Target, a phage shock protein A (PspA) family protein from Georgenia: MGKFSALVKFAAVAGPAVVKVVQKYGPTLTELRKSNPEVFDAVQNQVRKMAEARKAGKSPEVLHRRIAALRDQVAYLRQSADDEGERQRAEDWRVKLDKIEASLPLLSAMSSKAAARERAHIDARIDELSSEILSAYIDEQEEDARQLES

Starting design, a 94-residue minibinder: NKELTKKGEKLLDKYMKKFLKELKKFVEKNKKLPKEEIRKKHKDFRIKNLKEFSKAFKKLVKDLPPSEEIKRLHQALRFQFIFEMRMIGGAEIQ

Modelled complex:
Amino acid sequence: MGKFSALVKFAAVAGPAVVKVVQKYGPTLTELRKSNPEVFDAVQNQVRKMAEARKAGKSPEVLHRRIAALRDQVAYLRQSADDEGERQRAEDWRVKLDKIEASLPLLSAMSSKAAARERAHIDARIDELSSEILSAYIDEQEEDARQLES
Amino acid sequence: NKELTKKGEKLLDKYMKKFLKELKKFVEKNKKLPKEEIRKKHKDFRIKNLKEFSKAFKKLVKDLPPSEEIKRLHQALRFQFIFEMRMIGGAEIQ
């Protein structure tokens, strides 16, 4: 009971795109919680890390922390890939994260109002990546759970 | 049951050591194949090792009455094994 409620709360903090993934995967997550609680806990922990990275501090440090958390998750997915397609997808995420991080110093060259607007755009791009990465993680966990049942 | 958990963890450690030994042979045997083929074969290799562990765990508990604690311990140990095989195997193939 409380673990599923915590997942929803973490997702709300992590961002609207993450909430949509949790909603989309609702039936999968419900089944995992019943049949494979260690797998459910692993998914919840990934969402918690996304939420915690977003809560810490304000300004550029938050964006760096969000990117760092996603880099760790992408590194796992790259190392754990079962085929070249999965590996290349993770590498593409890493490159996108690099590009976002390289653009962060430009915020200090903008007016306060322009920087806030650009930060919102960057947050949205990070939200989108978060949802893609989380979806891939859940897909991997669901595949492994099926093998546990064989 | 704390005693069963320790026995299960020892069994997992045994099968993890077996996996590591076989992984070295797997990498050497397949080193000339394209990376995509190696990843596909490694997935099959990982599944084989998981099935062998699961069979050994069932033998470990065969004389015990079925229980939810035994079922959950088996699932937790299988999850841990899959996770470690994916991490170690990925590092060796990279």

The site was largely acidic. The binder's second and third helices lay against the target loop carrying Asp82 and Asp83, its flanking helices, the stretch from Glu140 to Leu148, and a patch around Glu38. All structures and binding effects described here are computed predictions, not measurements.

## Variant 1: F79Y+Q94N

The F79Y+Q94N variant, set against the starting design, was predicted to be a far stronger binder. On helix 3, Tyr79 kept phenylalanine's contacts with target Glu38 and Val39, reached Ala42 and Leu148, and hydrogen-bonded to Gln141. At the binder's C-terminus, where Gln94 had only grazed the target, Asn94 formed hydrogen bonds with target Arg78 and the backbone of Gln79 and Ala81. Either replacement could explain the gain, and both were carried forward.

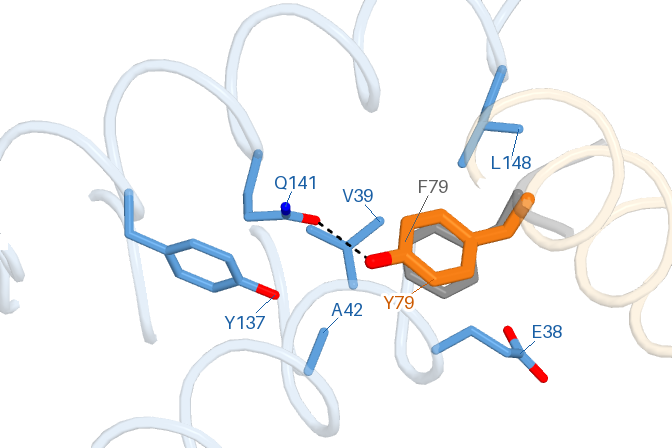
F79Y (old side chain gray, new orange) among target Glu38, Val39, Ala42, Gln141 and Leu148 (blue). Only one of the repeated predictions is pictured each time, with dashes for its possible hydrogen bonds; the discussion ignores those that don't recur across predictions.

## Variant 2: E36D

In the E36D variant, predicted recognition of the target improved over the running best. The shorter Asp36, on helix 2, retained the contact with target Asp83 and the hydrogen bond to the Glu84 backbone, and now also rested against Glu84. That snugger fit may have outweighed packing lost at binder Lys43 and Leu50. E36D was kept.

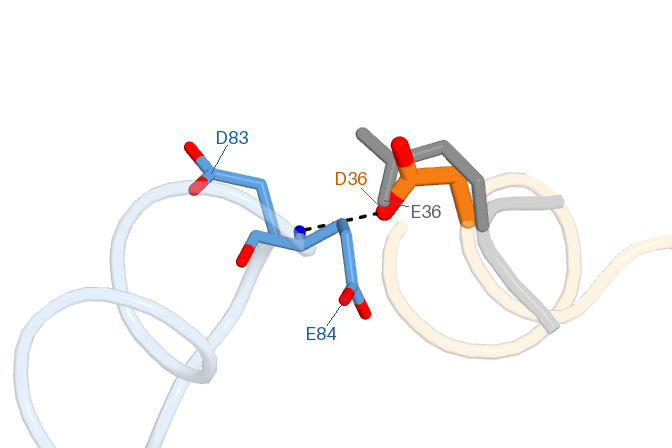
E36D beside target Asp83 and Glu84.

## Variant 3: R46H

R46H, when placed in the running best, seemed highly unfavorable to modelled binding. Arg46 on helix 2 had formed a salt bridge with target Asp82, and with histidine the binder could not be placed reliably. A shorter, mostly neutral side chain probably could not sustain that pairing.

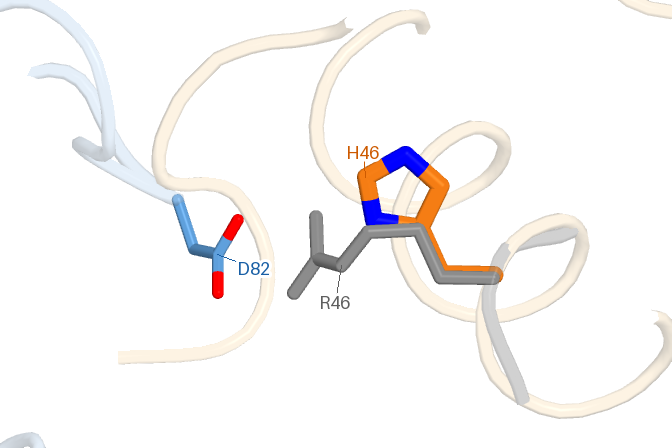
R46H near target Asp82, overlaid on the earlier design's pose.

## Variant 4: N94T

N94T versus the running best gave a large predicted advantage to the running best. The binder's terminal residue lost its hydrogen bonds to the backbone of target Gln79 and Ala81 and merely brushed Arg78. Threonine's short, branched side chain apparently could not stand in for the amide.

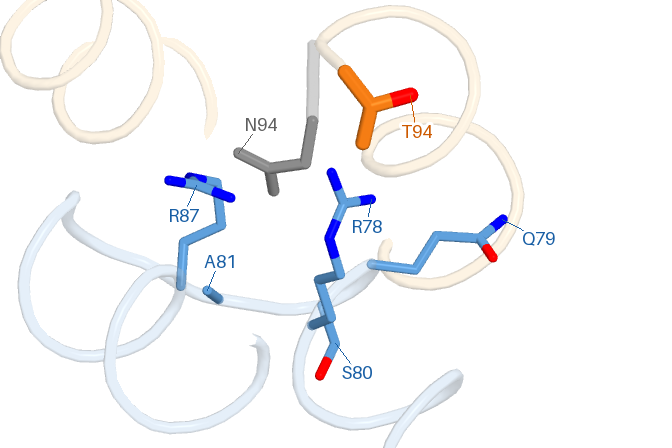
N94T with target Arg78, Gln79, Ala81 and Arg87.

## Variant 5: G90Y

The G90Y variant was computed to be a much weaker binder than the running best. Gly90 on helix 3 had scarcely met target Gln79, whereas tyrosine lay along Gln79 to Asp82 and hydrogen-bonded to Asp82. The added contacts did not explain the loss, though the ring may have crowded the target loop.

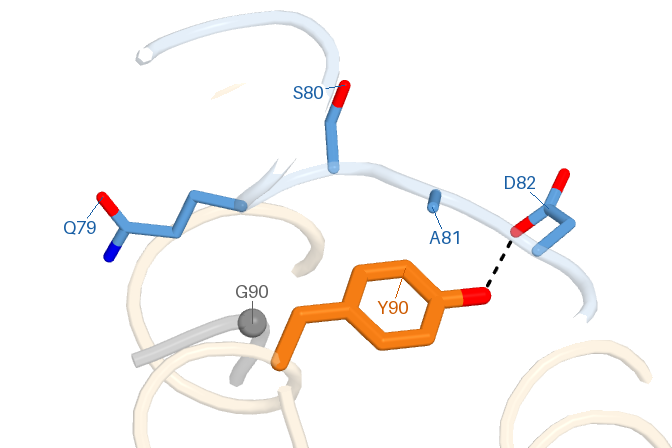
G90Y with target Gln79, Ser80, Ala81 and Asp82.

## Variant 6: R86I

In the R86I variant, predicted recognition was far poorer than in the running best. Arg86 on helix 3 had made salt bridges to target Asp82, Glu140 and Asp144, plus a hydrogen bond to the Ser80 backbone. No dependable binding arrangement emerged with isoleucine, presumably because it left that acidic cluster without a countercharge.

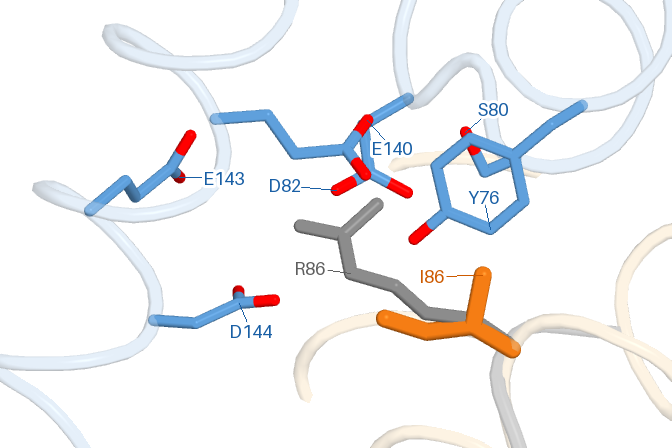
R86I on the earlier design's pose, with target Ser80, Asp82, Glu140 and Asp144.

## Variant 7: R39N

R39N appeared strongly unfavorable to predicted binding. On helix 2, Asn39 still touched target Asp82 and Asp83 but gave up arginine's salt bridge to Glu84, and binder Asp36 also stopped packing against that residue. Removing a positive charge near target Arg87 evidently did not compensate.

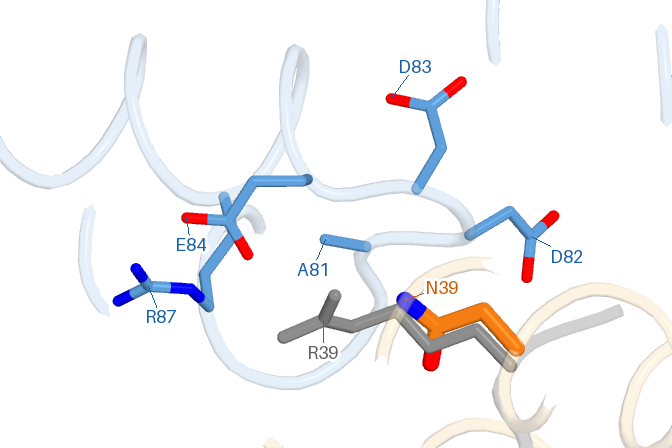
R39N with target Asp82, Asp83, Glu84 and Arg87.

## Variant 8: I82V+R86L

Between I82V+R86L and the running best, the computed advantage lay heavily with the running best. On helix 3, Ile82 had rested against target Asp144 and Leu148, while Arg86 engaged the acidic cluster. The variant's placement was too uncertain to assign contacts, and this pair alone could not separate the two effects.

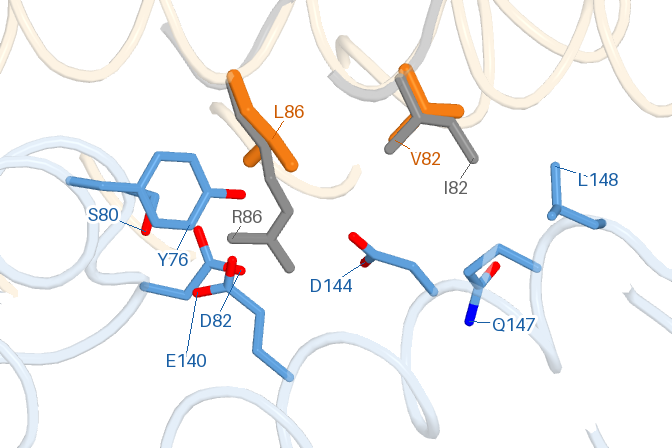
I82V+R86L on the earlier design's pose, with target Asp82, Glu140, Asp144 and Leu148.

## Variant 9: R86L

The R86L variant, set against the running best, was expected to be a far weaker binder. Leucine could not supply arginine's salt bridges, and again no trustworthy complex resulted. R86L was thus enough to account for the previous outcome, leaving the effect of I82V unknown.

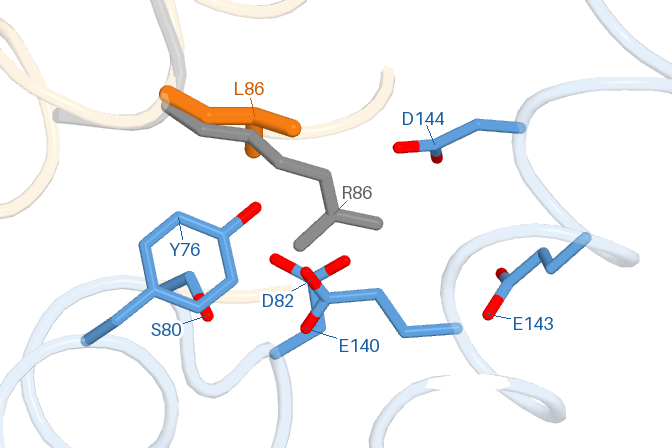
R86L on the earlier design's pose, with target Ser80, Asp82, Glu140 and Asp144.

## Variant 10: N94D

In the N94D variant, modelled recognition was poorer than in the running best. Binder Asp94 exchanged the hydrogen bonds to the backbone of target Gln79 and Ala81 for salt bridges with Arg78 and Arg87. A carboxylate cannot donate hydrogen bonds as an amide does, although the charge pairing may explain why it cost less than threonine. Variant 2 remained the running best.

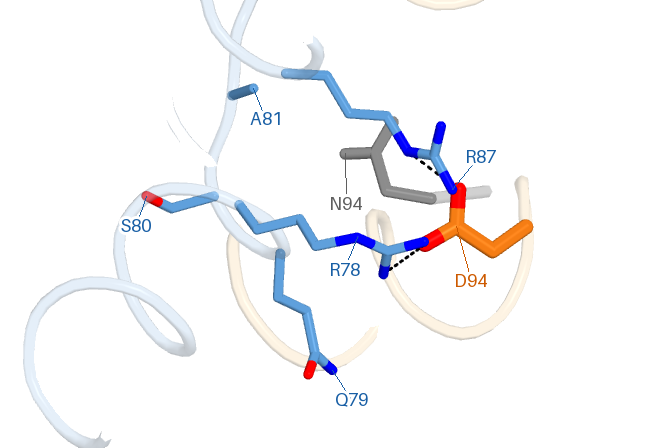
N94D with target Arg78, Gln79, Ala81 and Arg87.

## Variant 11: R39Y

R39Y, when placed in the running best, seemed favorable to predicted binding. Binder Tyr39 lost the salt bridge but lay across target Asp82, Asp83 and Glu84, with no like charge near Arg87. Unlike asparagine it still reached Glu84, which may have mattered.

Elsewhere, binder Arg72 paired with target Glu38, and binder Asn94 gained contacts with target Arg78 and Arg87. Binder Asp36 and Ile47 loosened their hold on target Glu84 and Gln147, respectively. R39Y was carried forward.

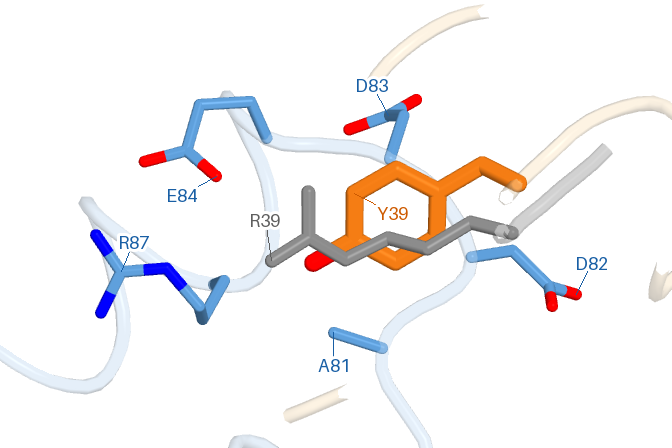
R39Y with target Asp82, Asp83, Glu84 and Arg87.

## Variant 12: Y39F

Y39F versus the running best ended with a wide predicted advantage to the running best. Binder Phe39 covered the same target residues plus Ala81, but binder Asn94 lost hydrogen bonds to the backbone of target Arg78 and Ala81. The tyrosine hydroxyl had no hydrogen bond to the target itself, so it may have helped indirectly by positioning the binder's terminus.

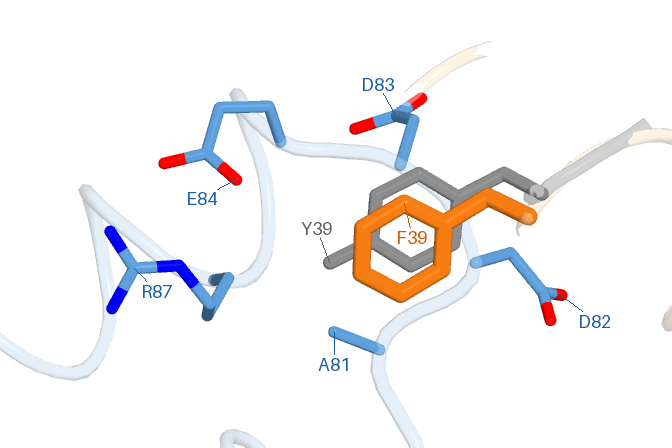
Y39F with target Ala81, Asp82, Asp83 and Glu84.

## Variant 13: D36Y

The D36Y variant was predicted to be roughly equivalent to the running best. Binder Asp36 by now only skimmed target Glu84, and tyrosine found no lasting contact, suggesting that the position had become peripheral. Target Glu38 lost its salt bridge with binder Arg72 but met binder Ala76. Asp36 stayed.

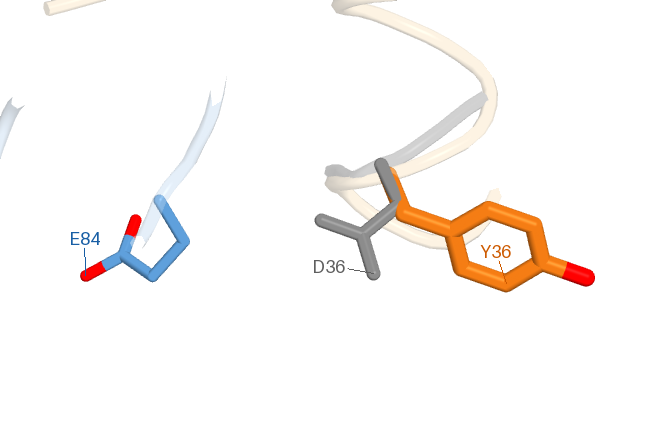
D36Y near target Glu84.

## Variant 14: R86H

In the R86H variant, computed recognition was much poorer than in the running best. Binder His86 touched target Ser80 and hydrogen-bonded to Asp144, but arginine's salt bridges vanished, as did the backbone hydrogen bond between binder Met87 and target Gln79. Polarity apparently could not substitute for reach and charge, and Arg86 was retained.

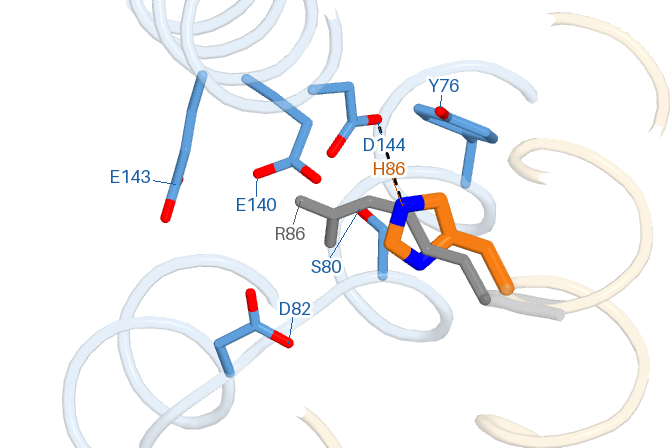
R86H with target Ser80, Asp82, Glu140 and Asp144.

## Variant 15: R78Q

R78Q appeared favorable to modelled binding. On the binder's helix 3, Arg78 had contacted target Leu148 and hydrogen-bonded to its backbone. Gln78 lay against both Leu148 and Glu149, bonding to the latter's backbone instead. Target Glu149 also gained a hydrogen bond from binder Ser54, a salt bridge from Lys58 and contact with His74, while binder Ile82 lost touch with target Leu148. The smaller side chain may have let the target's tail settle closer. R78Q was kept.

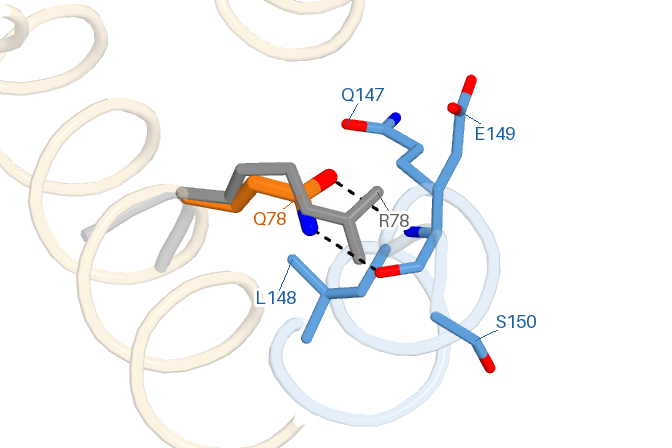
R78Q with target Gln147, Leu148, Glu149 and Ser150.

## The resulting design

Variant 15 was the overall best. It carried E36D+R39Y+R78Q+F79Y+Q94N and was predicted to bind far better than the starting design, with a confidently modelled interface.

Its sequence: NKELTKKGEKLLDKYMKKFLKELKKFVEKNKKLPKDEIYKKHKDFRIKNLKEFSKAFKKLVKDLPPSEEIKRLHQALQYQFIFEMRMIGGAEIN

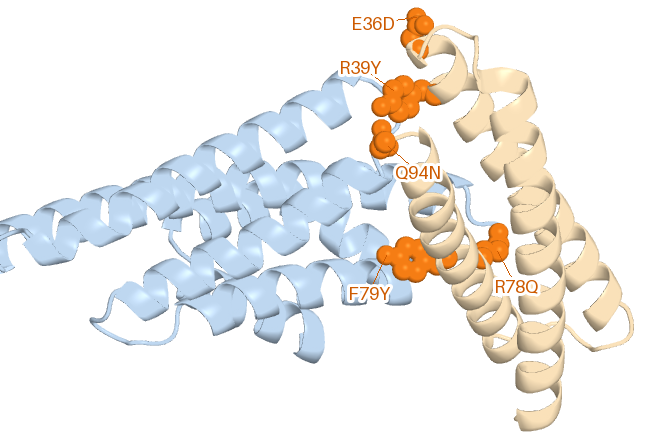
The final complex, with the target pale blue, the binder pale orange and side chains changed from the start as orange spheres.

## What this target wants

The predictions favored long, positive side chains facing the target's acidic cluster: binder Arg86 against Asp82, Glu140 and Asp144, and binder Arg46 against Asp82. At binder position 39 they favored tyrosine over arginine for covering target Asp82 to Glu84, and at 94 an asparagine amide bonding to the target backbone. Glutamine at binder position 78 suited the target's tail. Binder Tyr79 linked the target's Glu38 patch to Gln141, though its contribution was never isolated. Binder position 36 preferred aspartate to glutamate early on, but tolerated tyrosine once its contacts had faded.

The predictions argued against histidine at binder position 46 or 86, aliphatic residues at 86, asparagine or phenylalanine at 39, threonine or aspartate at 94, and a bulky tyrosine in place of Gly90. Extra contacts or new salt bridges did not by themselves ensure better predicted binding.